Scientist: The surface our nanobody covers is a largely hydrophobic patch of strands and neighbouring loops on Regulation of enolase protein 1, from Obtectomera.

The target sequence is MQVCVEANFEELYDQAGVMIYSDEKHWLKAGIEFNDGQPMIASVLTNELSDWATGIFTGNPGKFWMRITRVDRVICVKYSTDKIAWHLLRLCPYHEVDKYFVGVFSCSPKRENLKVIFRELSFSVPQEDILHSN

The starting nanobody is QVQLVESGGGLVQAGGSLRLSCAASGLTSRKYNAGWFRQAPGKEREFVAAIFSNGSLAYADSVKGRFTISRDNSKNTQYLQMNSLKPEDTAVYYCAAAEAPPFVFVMNYEYWGQGTQVTVSS

The predicted pose of the binder on its target:
Amino acid sequence: MQVCVEANFEELYDQAGVMIYSDEKHWLKAGIEFNDGQPMIASVLTNELSDWATGIFTGNPGKFWMRITRVDRVICVKYSTDKIAWHLLRLCPYHEVDKYFVGVFSCSPKRENLKVIFRELSFSVPQEDILHSN
Amino acid sequence: QVQLVESGGGLVQAGGSLRLSCAASGLTSRKYNAGWFRQAPGKEREFVAAIFSNGSLAYADSVKGRFTISRDNSKNTQYLQMNSLKPEDTAVYYCAAAEAPPFVFVMNYEYWGQGTQVTVSS
């Protein structure tokens, strides 16, 4: 799945991006989270317990692209600021299930006014080399 | 009992516009995700647009910049404004609704309308 995310990240814990969901104990979310006064590129893997990773986002946080790909037991999340160069955000195993949901998410626990526009939502077959391909 | 009723479909020339409406009844209002899907003859049903319980929006790549989803909560009605219509937009359009979780899925809707035909001629 690939999507363009348009948002104004302004308040603490404003967040939006892509998500895989199986149940309350097994999911992955990835995207921008506003923290420490700036937009951070972040992911959370929940496999009964949550594993958070975060980094500094460089580029326009108001418009960016996300790609989430599953091949076998592996999830690969990439992001882009120009839709040309893609950066690896996370490569991780995921809870083995036959059925799961793939979608988008947004959350703003400190305010009600975060509006996110998800554009260019598309689904495609995974590339043969998901780690090193654009 | 939740019911969704589409209206506003019809025949239009390429480059024209239509506005689809979806009237919802039986929902506990403000906590639902609403969406539009379409199905052309011989094709699978595809996602078009969604408006989520928090007011966030999603659009398929195929309708980029041409379609706009909106909602009037006072009337429990959602709208799909379709501009710059192409023959490829010819399909039966379905509105859909789901109870809103704290996160959003574009393909997991509980309630469906009967559909409205949109035909775009060249």

Colleague: All structures and binding outcomes here are computed predictions, not measurements. Numbering runs sequentially along each chain, without an antibody scheme. Each candidate is compared with the parent, the best design so far.

Scientist: Binder Phe52 in CDR2 rests on target Val104 and Phe118. In CDR3, binder Phe103 meets target Met19, binder Val104 grazes target Val104 and Phe105, and binder Phe105 meets target Tyr21. What happens to affinity with Phe52Ala + Phe103Ile + Val104Thr + Phe105Leu?

Colleague: Predicted affinity falls sharply, and no reliable bound arrangement emerges. Losing three aromatic rings probably strips away too much packing, though no single replacement can be blamed.

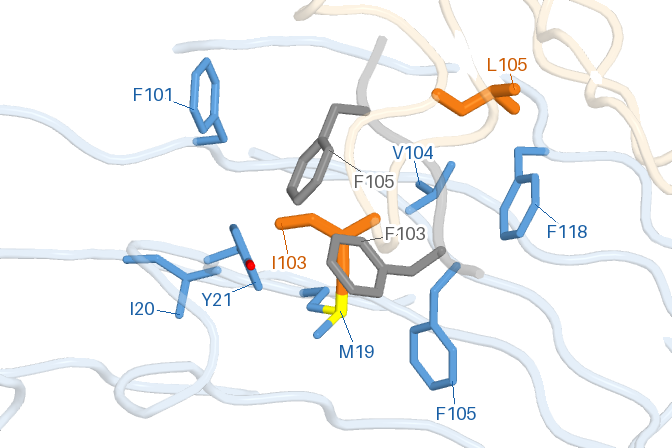
Phe105Leu and Phe103Ile near target Met19, Tyr21 and Phe105, with old side chains gray, new ones orange and target residues blue. Dashes in these pictures mark polar contacts in a single prediction; a bond that most other predictions lack is treated as absent in the text.

Scientist: Binder Val106 only brushes target Val102, Val104 and Leu121. Would Val106Ile compromise the hold?

Colleague: Unlikely; the modelled hold tightens. Isoleucine settles against target Phe101, its extra carbon presumably improving the hydrophobic fit. This becomes the parent.

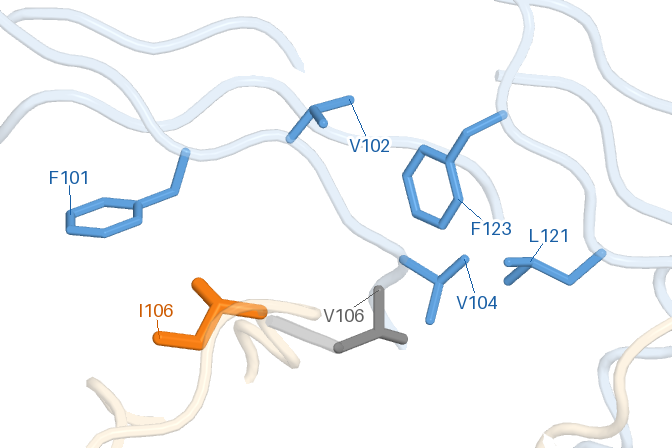
Val106Ile with target Phe101, Val102 and Leu121.

Scientist: Binder Gly55 grazes target Lys115, binder Ala98 and Pro102 make no lasting contact, and binder Val104 now lies on target Met19 and Tyr21. Is binding impaired by Gly55Asp + Ala98Ile + Pro102Asp + Val104Leu?

Colleague: No, predicted binding is enhanced. Binder Leu104 forms a backbone hydrogen bond with target Val104 and nestles against target Val104 and Phe105. Binder Ile106 gains target Gly103, although binder Ser56 loses its hydrogen bond to target Ser106. The other replacements add no contacts, so closer pairing of CDR3 with the target strand is a plausible but unproven cause. All four carry forward.

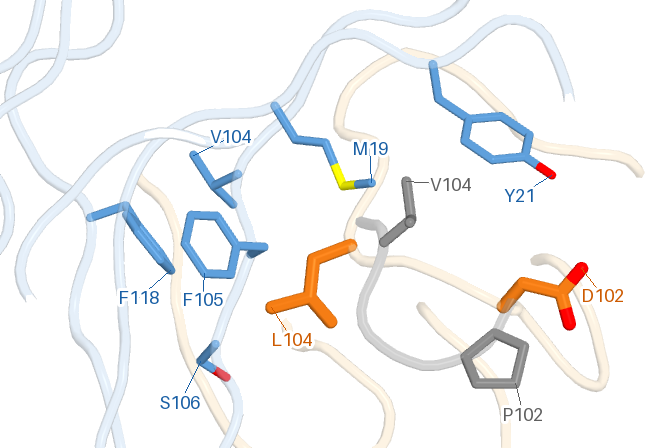
Val104Leu and Pro102Asp with target Val104, Phe105 and Ser106.

Scientist: Binder Asn108 leans on target Phe101. Does the Asn108Phe candidate hold on more tightly?

Colleague: Seemingly not; its predicted grip loosens. The ring still meets target Phe101, but binder Leu104 loses target Phe105 and binder Ile106 loses target Gly103. The bulk may unsettle CDR3, so asparagine stays.

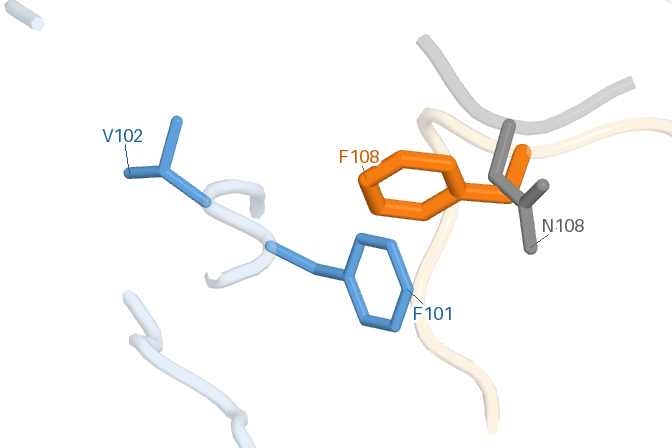
Asn108Phe with target Phe101 and Val102.

Scientist: Binder Asn54 hydrogen-bonds to target Ser106, and binder Ala58 sits against target Phe118. Is Asn54Ile + Ala58Val a gain or a loss for binding?

Colleague: A predicted gain, and both replacements join the parent. Binder Ile54 lies against target Asn113, and binder Val58 spans target Phe118 and Leu121. Binder Phe52 adds target Phe105 and Ser106, while binder Asp55 hydrogen-bonds to target Asn113. Together, the branched hydrophobic side chains seem to seat CDR2 more snugly.

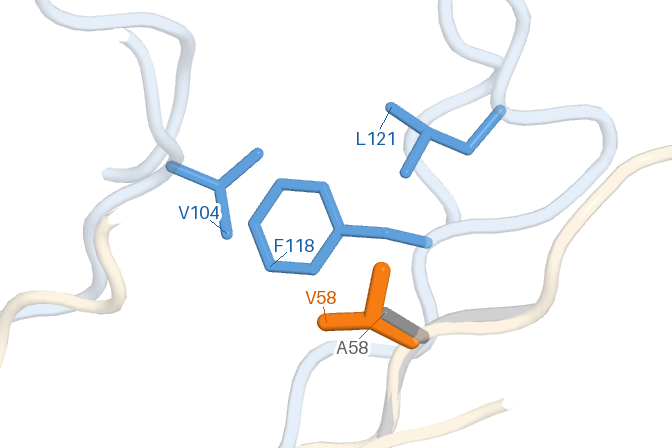
Ala58Val with target Val104, Phe118 and Leu121.

Scientist: Binder Val58 has those two partners, binder Phe103 covers target Met19 and Phe105, binder Asn108 meets target Phe101, and binder Tyr109 has no stable contact. What does Val58Ala + Phe103Gly + Asn108Leu + Tyr109Phe do to affinity?

Colleague: Computed affinity falls steeply, and the binder shifts. Its Ala58 keeps only target Phe118, and its Gly103 merely skims target Ser106 through Ser108. Binder Leu108 adds target Tyr21, and neighbouring residues find new partners, but binder Phe52 and Ile54 lose packing. Replacing a hydrophobic anchor with flexible glycine may contribute.

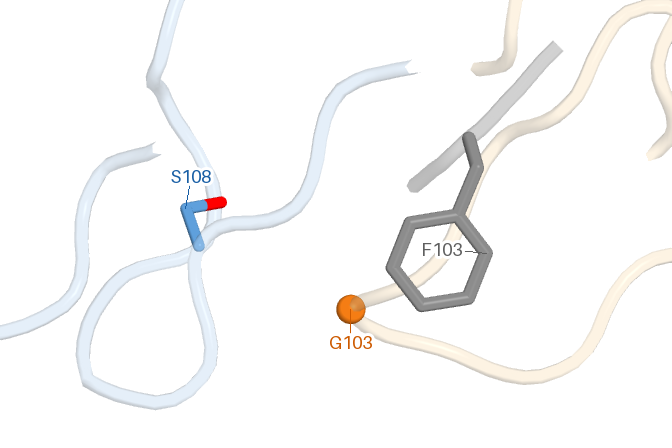
Phe103Gly near target Ser108, with the old binder laid onto the new pose.

Scientist: Binder Phe52 contacts target Val104, Phe105, Ser106 and Phe118, while binder Ser53 grazes target Ser106 and Asn113. Would Phe52His + Ser53Leu compromise the hold?

Colleague: Yes, severely, in the prediction. Histidine only brushes target Ser106, leucine finds no steady partner, and binder positions 54 to 56 all lose contacts. A smaller, polar ring probably suits this greasy spot poorly, though the leucine may share responsibility.

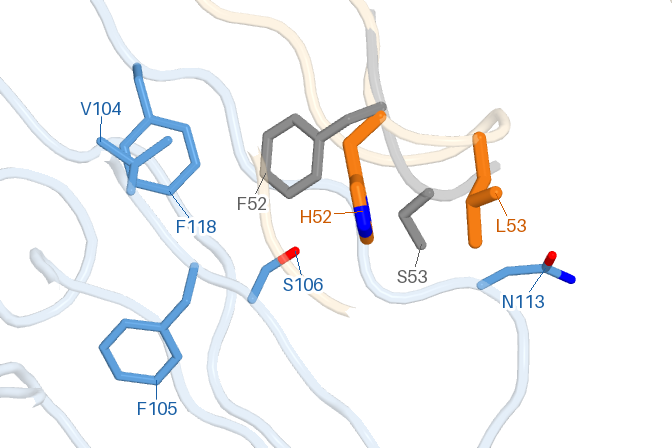
Phe52His and Ser53Leu with target Val104, Ser106, Asn113 and Phe118.

Scientist: Unlike the lightly engaged Ser53, binder Ser56 hydrogen-bonds to target Ser106 and the backbone of target Leu114 and Val116, also resting against the latter. Is binding impaired by Ser53Trp + Ser56Ile?

Colleague: Yes, predicted binding is badly impaired, with no convincing placement of the binder. Isoleucine lacks serine's hydrogen-bonding hydroxyl, and either larger side chain could crowd the loop.

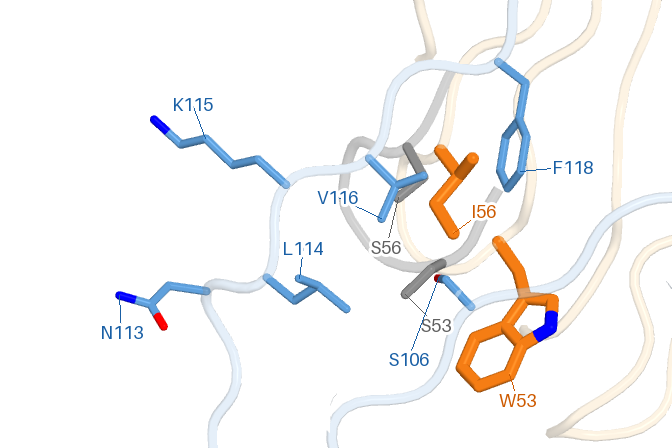
Ser56Ile and Ser53Trp with target Ser106, Asn113, Leu114 and Val116.

Scientist: Binder Leu104 pairs its backbone with target Val104. Does the Leu104His candidate grip more tightly?

Colleague: Apparently not; the modelled grip loosens. Histidine only skims target Val104 and Ser106. The backbone bond disappears, as does one between binder Ile106 and target Val102, suggesting that leucine helps keep CDR3 aligned with the strand.

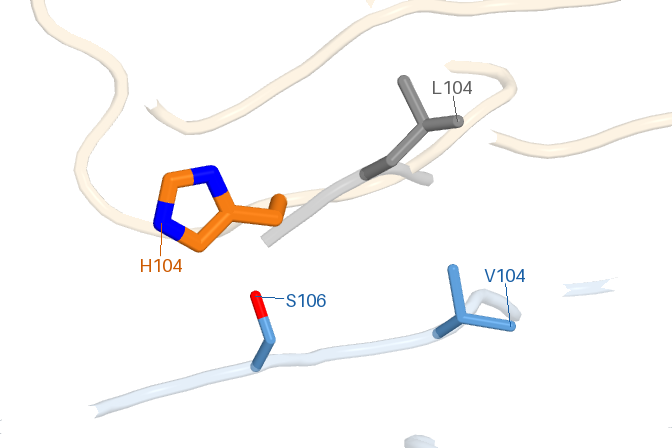
Leu104His with target Val104 and Ser106.

Scientist: Binder Leu57 makes backbone bonds with target Val116 and Phe118 and lies against target Ile117. Is Leu57Ile a gain or a loss?

Colleague: A predicted loss. The backbone bonds survive, but packing against target Ile117 goes, and binder Ile54 and Asp55 release target Asn113. Branching nearer the backbone seems to fit less well here.

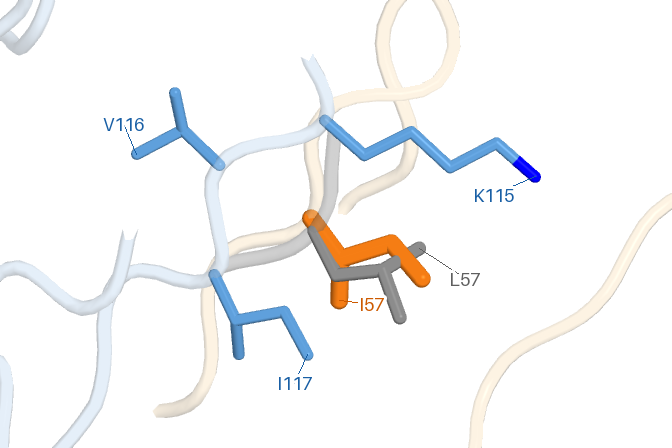
Leu57Ile with target Lys115, Val116 and Ile117.

Scientist: Binder Phe103 covers target Met19 and Phe105. What happens to affinity with Phe103Met?

Colleague: Predicted affinity holds steady. Methionine keeps only target Met19, so a flexible hydrophobic chain apparently suffices. The parent retains phenylalanine.

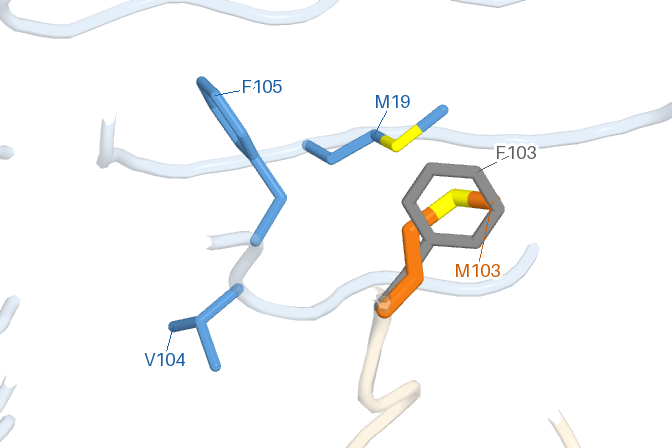
Phe103Met with target Met19 and Phe105.

Scientist: Binder Ser53 lightly contacts target Ser106 and Asn113. Would Ser53Asp compromise the hold?

Colleague: Unlikely; the expected hold stays about the same. Aspartate grazes target Ser106 and Leu114, and binder Ser56 loses its bond to target Ser106. This marginal position seems to tolerate a small charged residue, but the parent is unchanged.

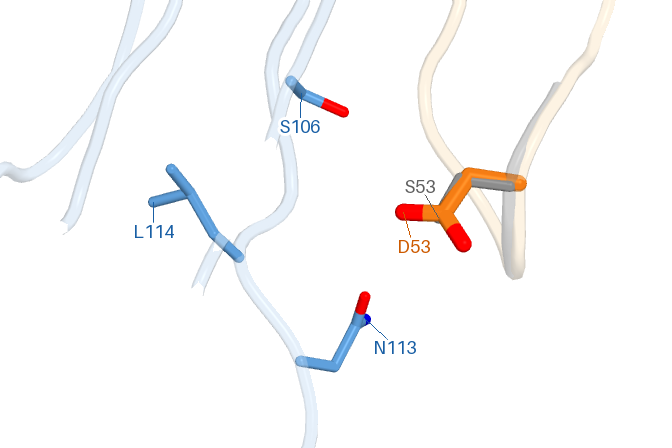
Ser53Asp with target Ser106, Asn113 and Leu114.

Scientist: Between them, binder Ser56 and Leu57 hydrogen-bond to target Ser106, Leu114, Val116 and Phe118. Does Ser56Pro + Leu57Ser impair binding?

Colleague: Yes, heavily, according to the prediction, which yields no trustworthy complex. Proline removes the hydroxyl and backbone amide hydrogen, while serine gives up leucine's hydrophobic bulk. Together they probably disrupt the strand pairing.

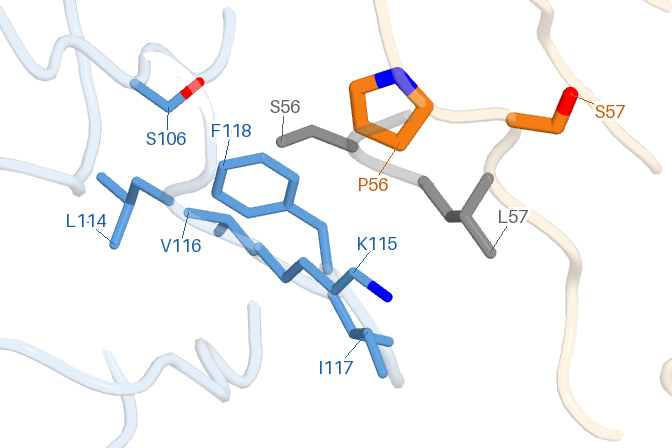
Ser56Pro and Leu57Ser with target Ser106, Val116, Ile117 and Phe118.

Scientist: Returning to binder Phe103, on target Met19 and Phe105, does Phe103Leu hold on more tightly?

Colleague: Seemingly not; its computed grip stays similar. Leucine keeps both contacts, again suggesting that hydrophobic bulk matters more here than aromaticity. It is not carried forward.

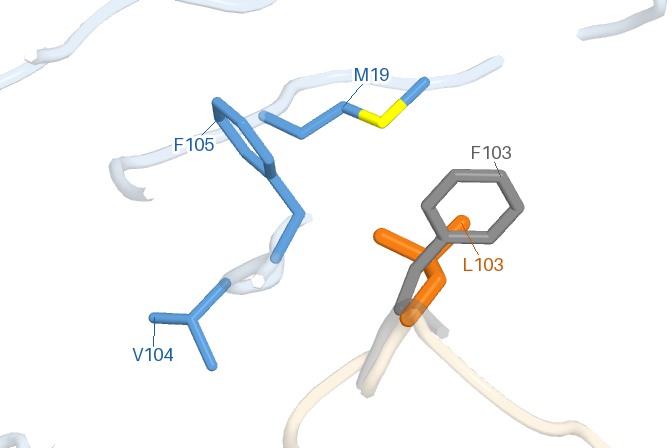
Phe103Leu with target Met19 and Phe105.

Scientist: Binder Ser56 bonds to target Ser106, Leu114 and Val116, and binder Leu104 pairs with target Val104. Is Ser56Asn + Leu104Phe a gain or a loss?

Colleague: A loss, as modelled. Asparagine keeps only the bond to the backbone of target Val116. Phenylalanine spreads over target Met19, Tyr21, Phe101, Gly103 and Val104 but lacks leucine's backbone bond, and binder Ile54 and Asp55 leave target Asn113. The extra packing apparently cannot make up for what is lost.

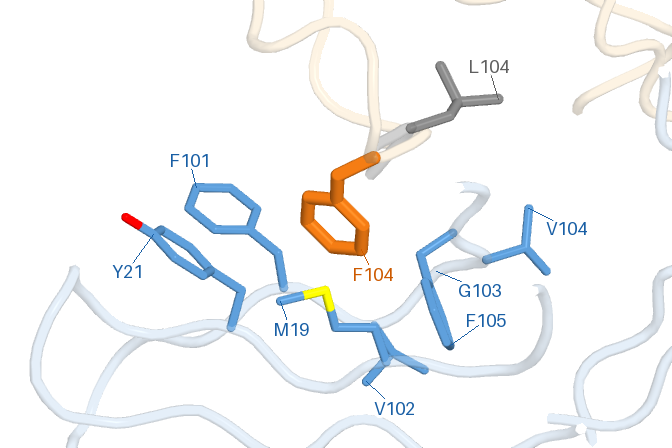
Leu104Phe with target Met19, Tyr21, Phe101 and Val104.

Scientist: Around that same Ser56, binder Ile54 meets target Asn113 and binder Val58 meets target Phe118 and Leu121. Binder Tyr59 rests on target Ile117 and makes backbone bonds with target Phe118, Glu120 and Leu121. How does affinity respond to Asn54's successor changing too, in Ile54Gln + Ser56Met + Val58Leu + Tyr59Trp?

Colleague: Predicted affinity plunges, leaving no dependable bound structure. Larger side chains may overcrowd this closely paired segment, and the serine hydroxyl is gone again, but the effects cannot be separated.

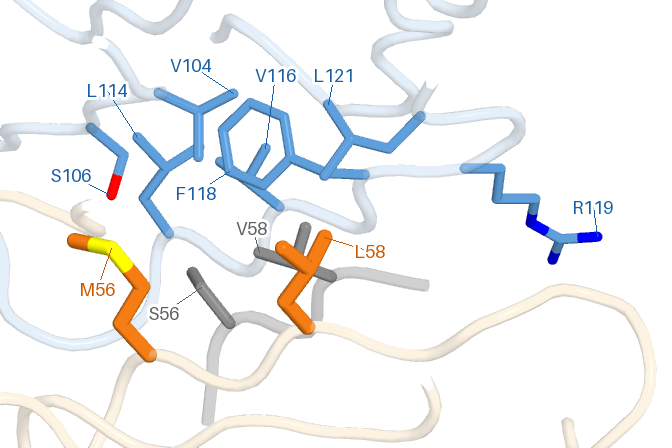
Ser56Met and Val58Leu with target Ser106, Val116, Phe118 and Leu121.

Scientist: Binder Asp55 hydrogen-bonds to target Asn113 and lies against target Lys115, while binder Asp102 skims target Val104 through Ser106. Would Asp55Gly + Asp102Asn compromise the hold?

Colleague: Yes, the hold is expected to weaken. Asparagine gains a backbone bond with target Ser106 and touches target Cys107. Glycine, however, has no lasting contact, and binder Ile54, Ser56 and Val58 each lose one. That suggests binder Asp55 helps organize CDR2, although no candidate isolates it.

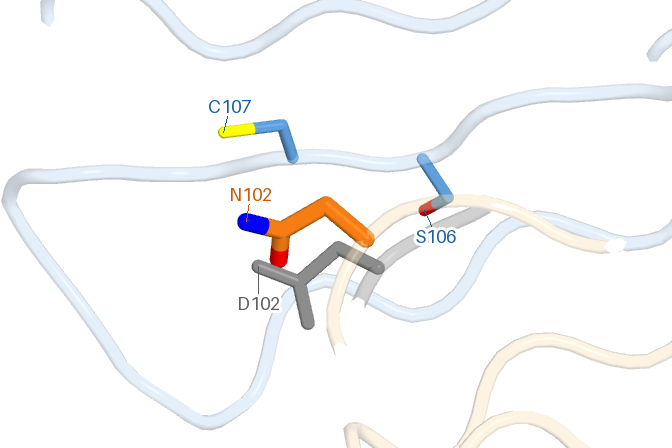
Asp102Asn with target Ser106 and Cys107.

Scientist: Which design comes out best overall?

Colleague: The one carrying Asn54Ile + Gly55Asp + Ala58Val + Ala98Ile + Pro102Asp + Val104Leu + Val106Ile. It is predicted to bind far better than the start, with a confidently modelled interface.

Its sequence is QVQLVESGGGLVQAGGSLRLSCAASGLTSRKYNAGWFRQAPGKEREFVAAIFSIDSLVYADSVKGRFTISRDNSKNTQYLQMNSLKPEDTAVYYCAAIEAPDFLFIMNYEYWGQGTQVTVSS

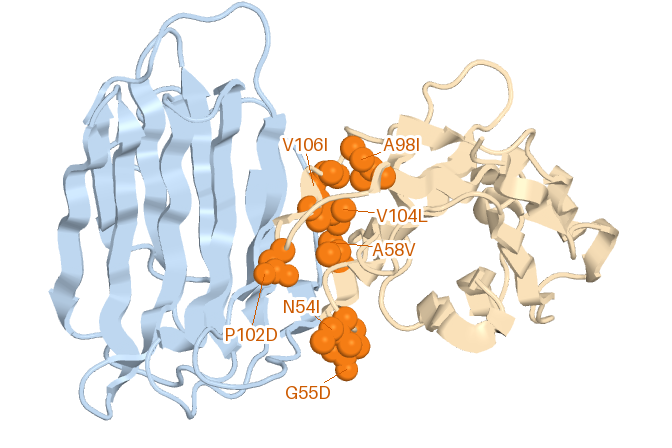
The whole final complex, with the target pale blue, the binder pale orange and side chains that differ from the start as orange spheres.

Scientist: So what does this target want from a binder?

Colleague: The predictions favor backbone pairing along two target strands, supported by well-fitted hydrophobic side chains. Binder Leu57, Tyr59 and Asp61 pair along target Val116 to Leu121, while binder Leu104 and Ile106 pair with target Val104 and Val102.

In the binder's CDR2, they favor phenylalanine at 52, a small hydrogen-bonding serine at 56 and leucine over isoleucine at 57. They also favor the combination of binder Ile54 and Asp55 at target Asn113 with binder Val58 across target Phe118 and Leu121. In CDR3, position 103 accepts phenylalanine, leucine or methionine against target Met19, binder Phe105 covers target Met19, Tyr21 and Phe101, and asparagine suits 108 better than phenylalanine.

They disfavor histidine at binder position 104 and, judging from combined replacements, stripping hydrophobic anchors or putting bulk or proline around binder Ser56. Added contacts do not improve predicted binding in these candidates when they cost the backbone pairing.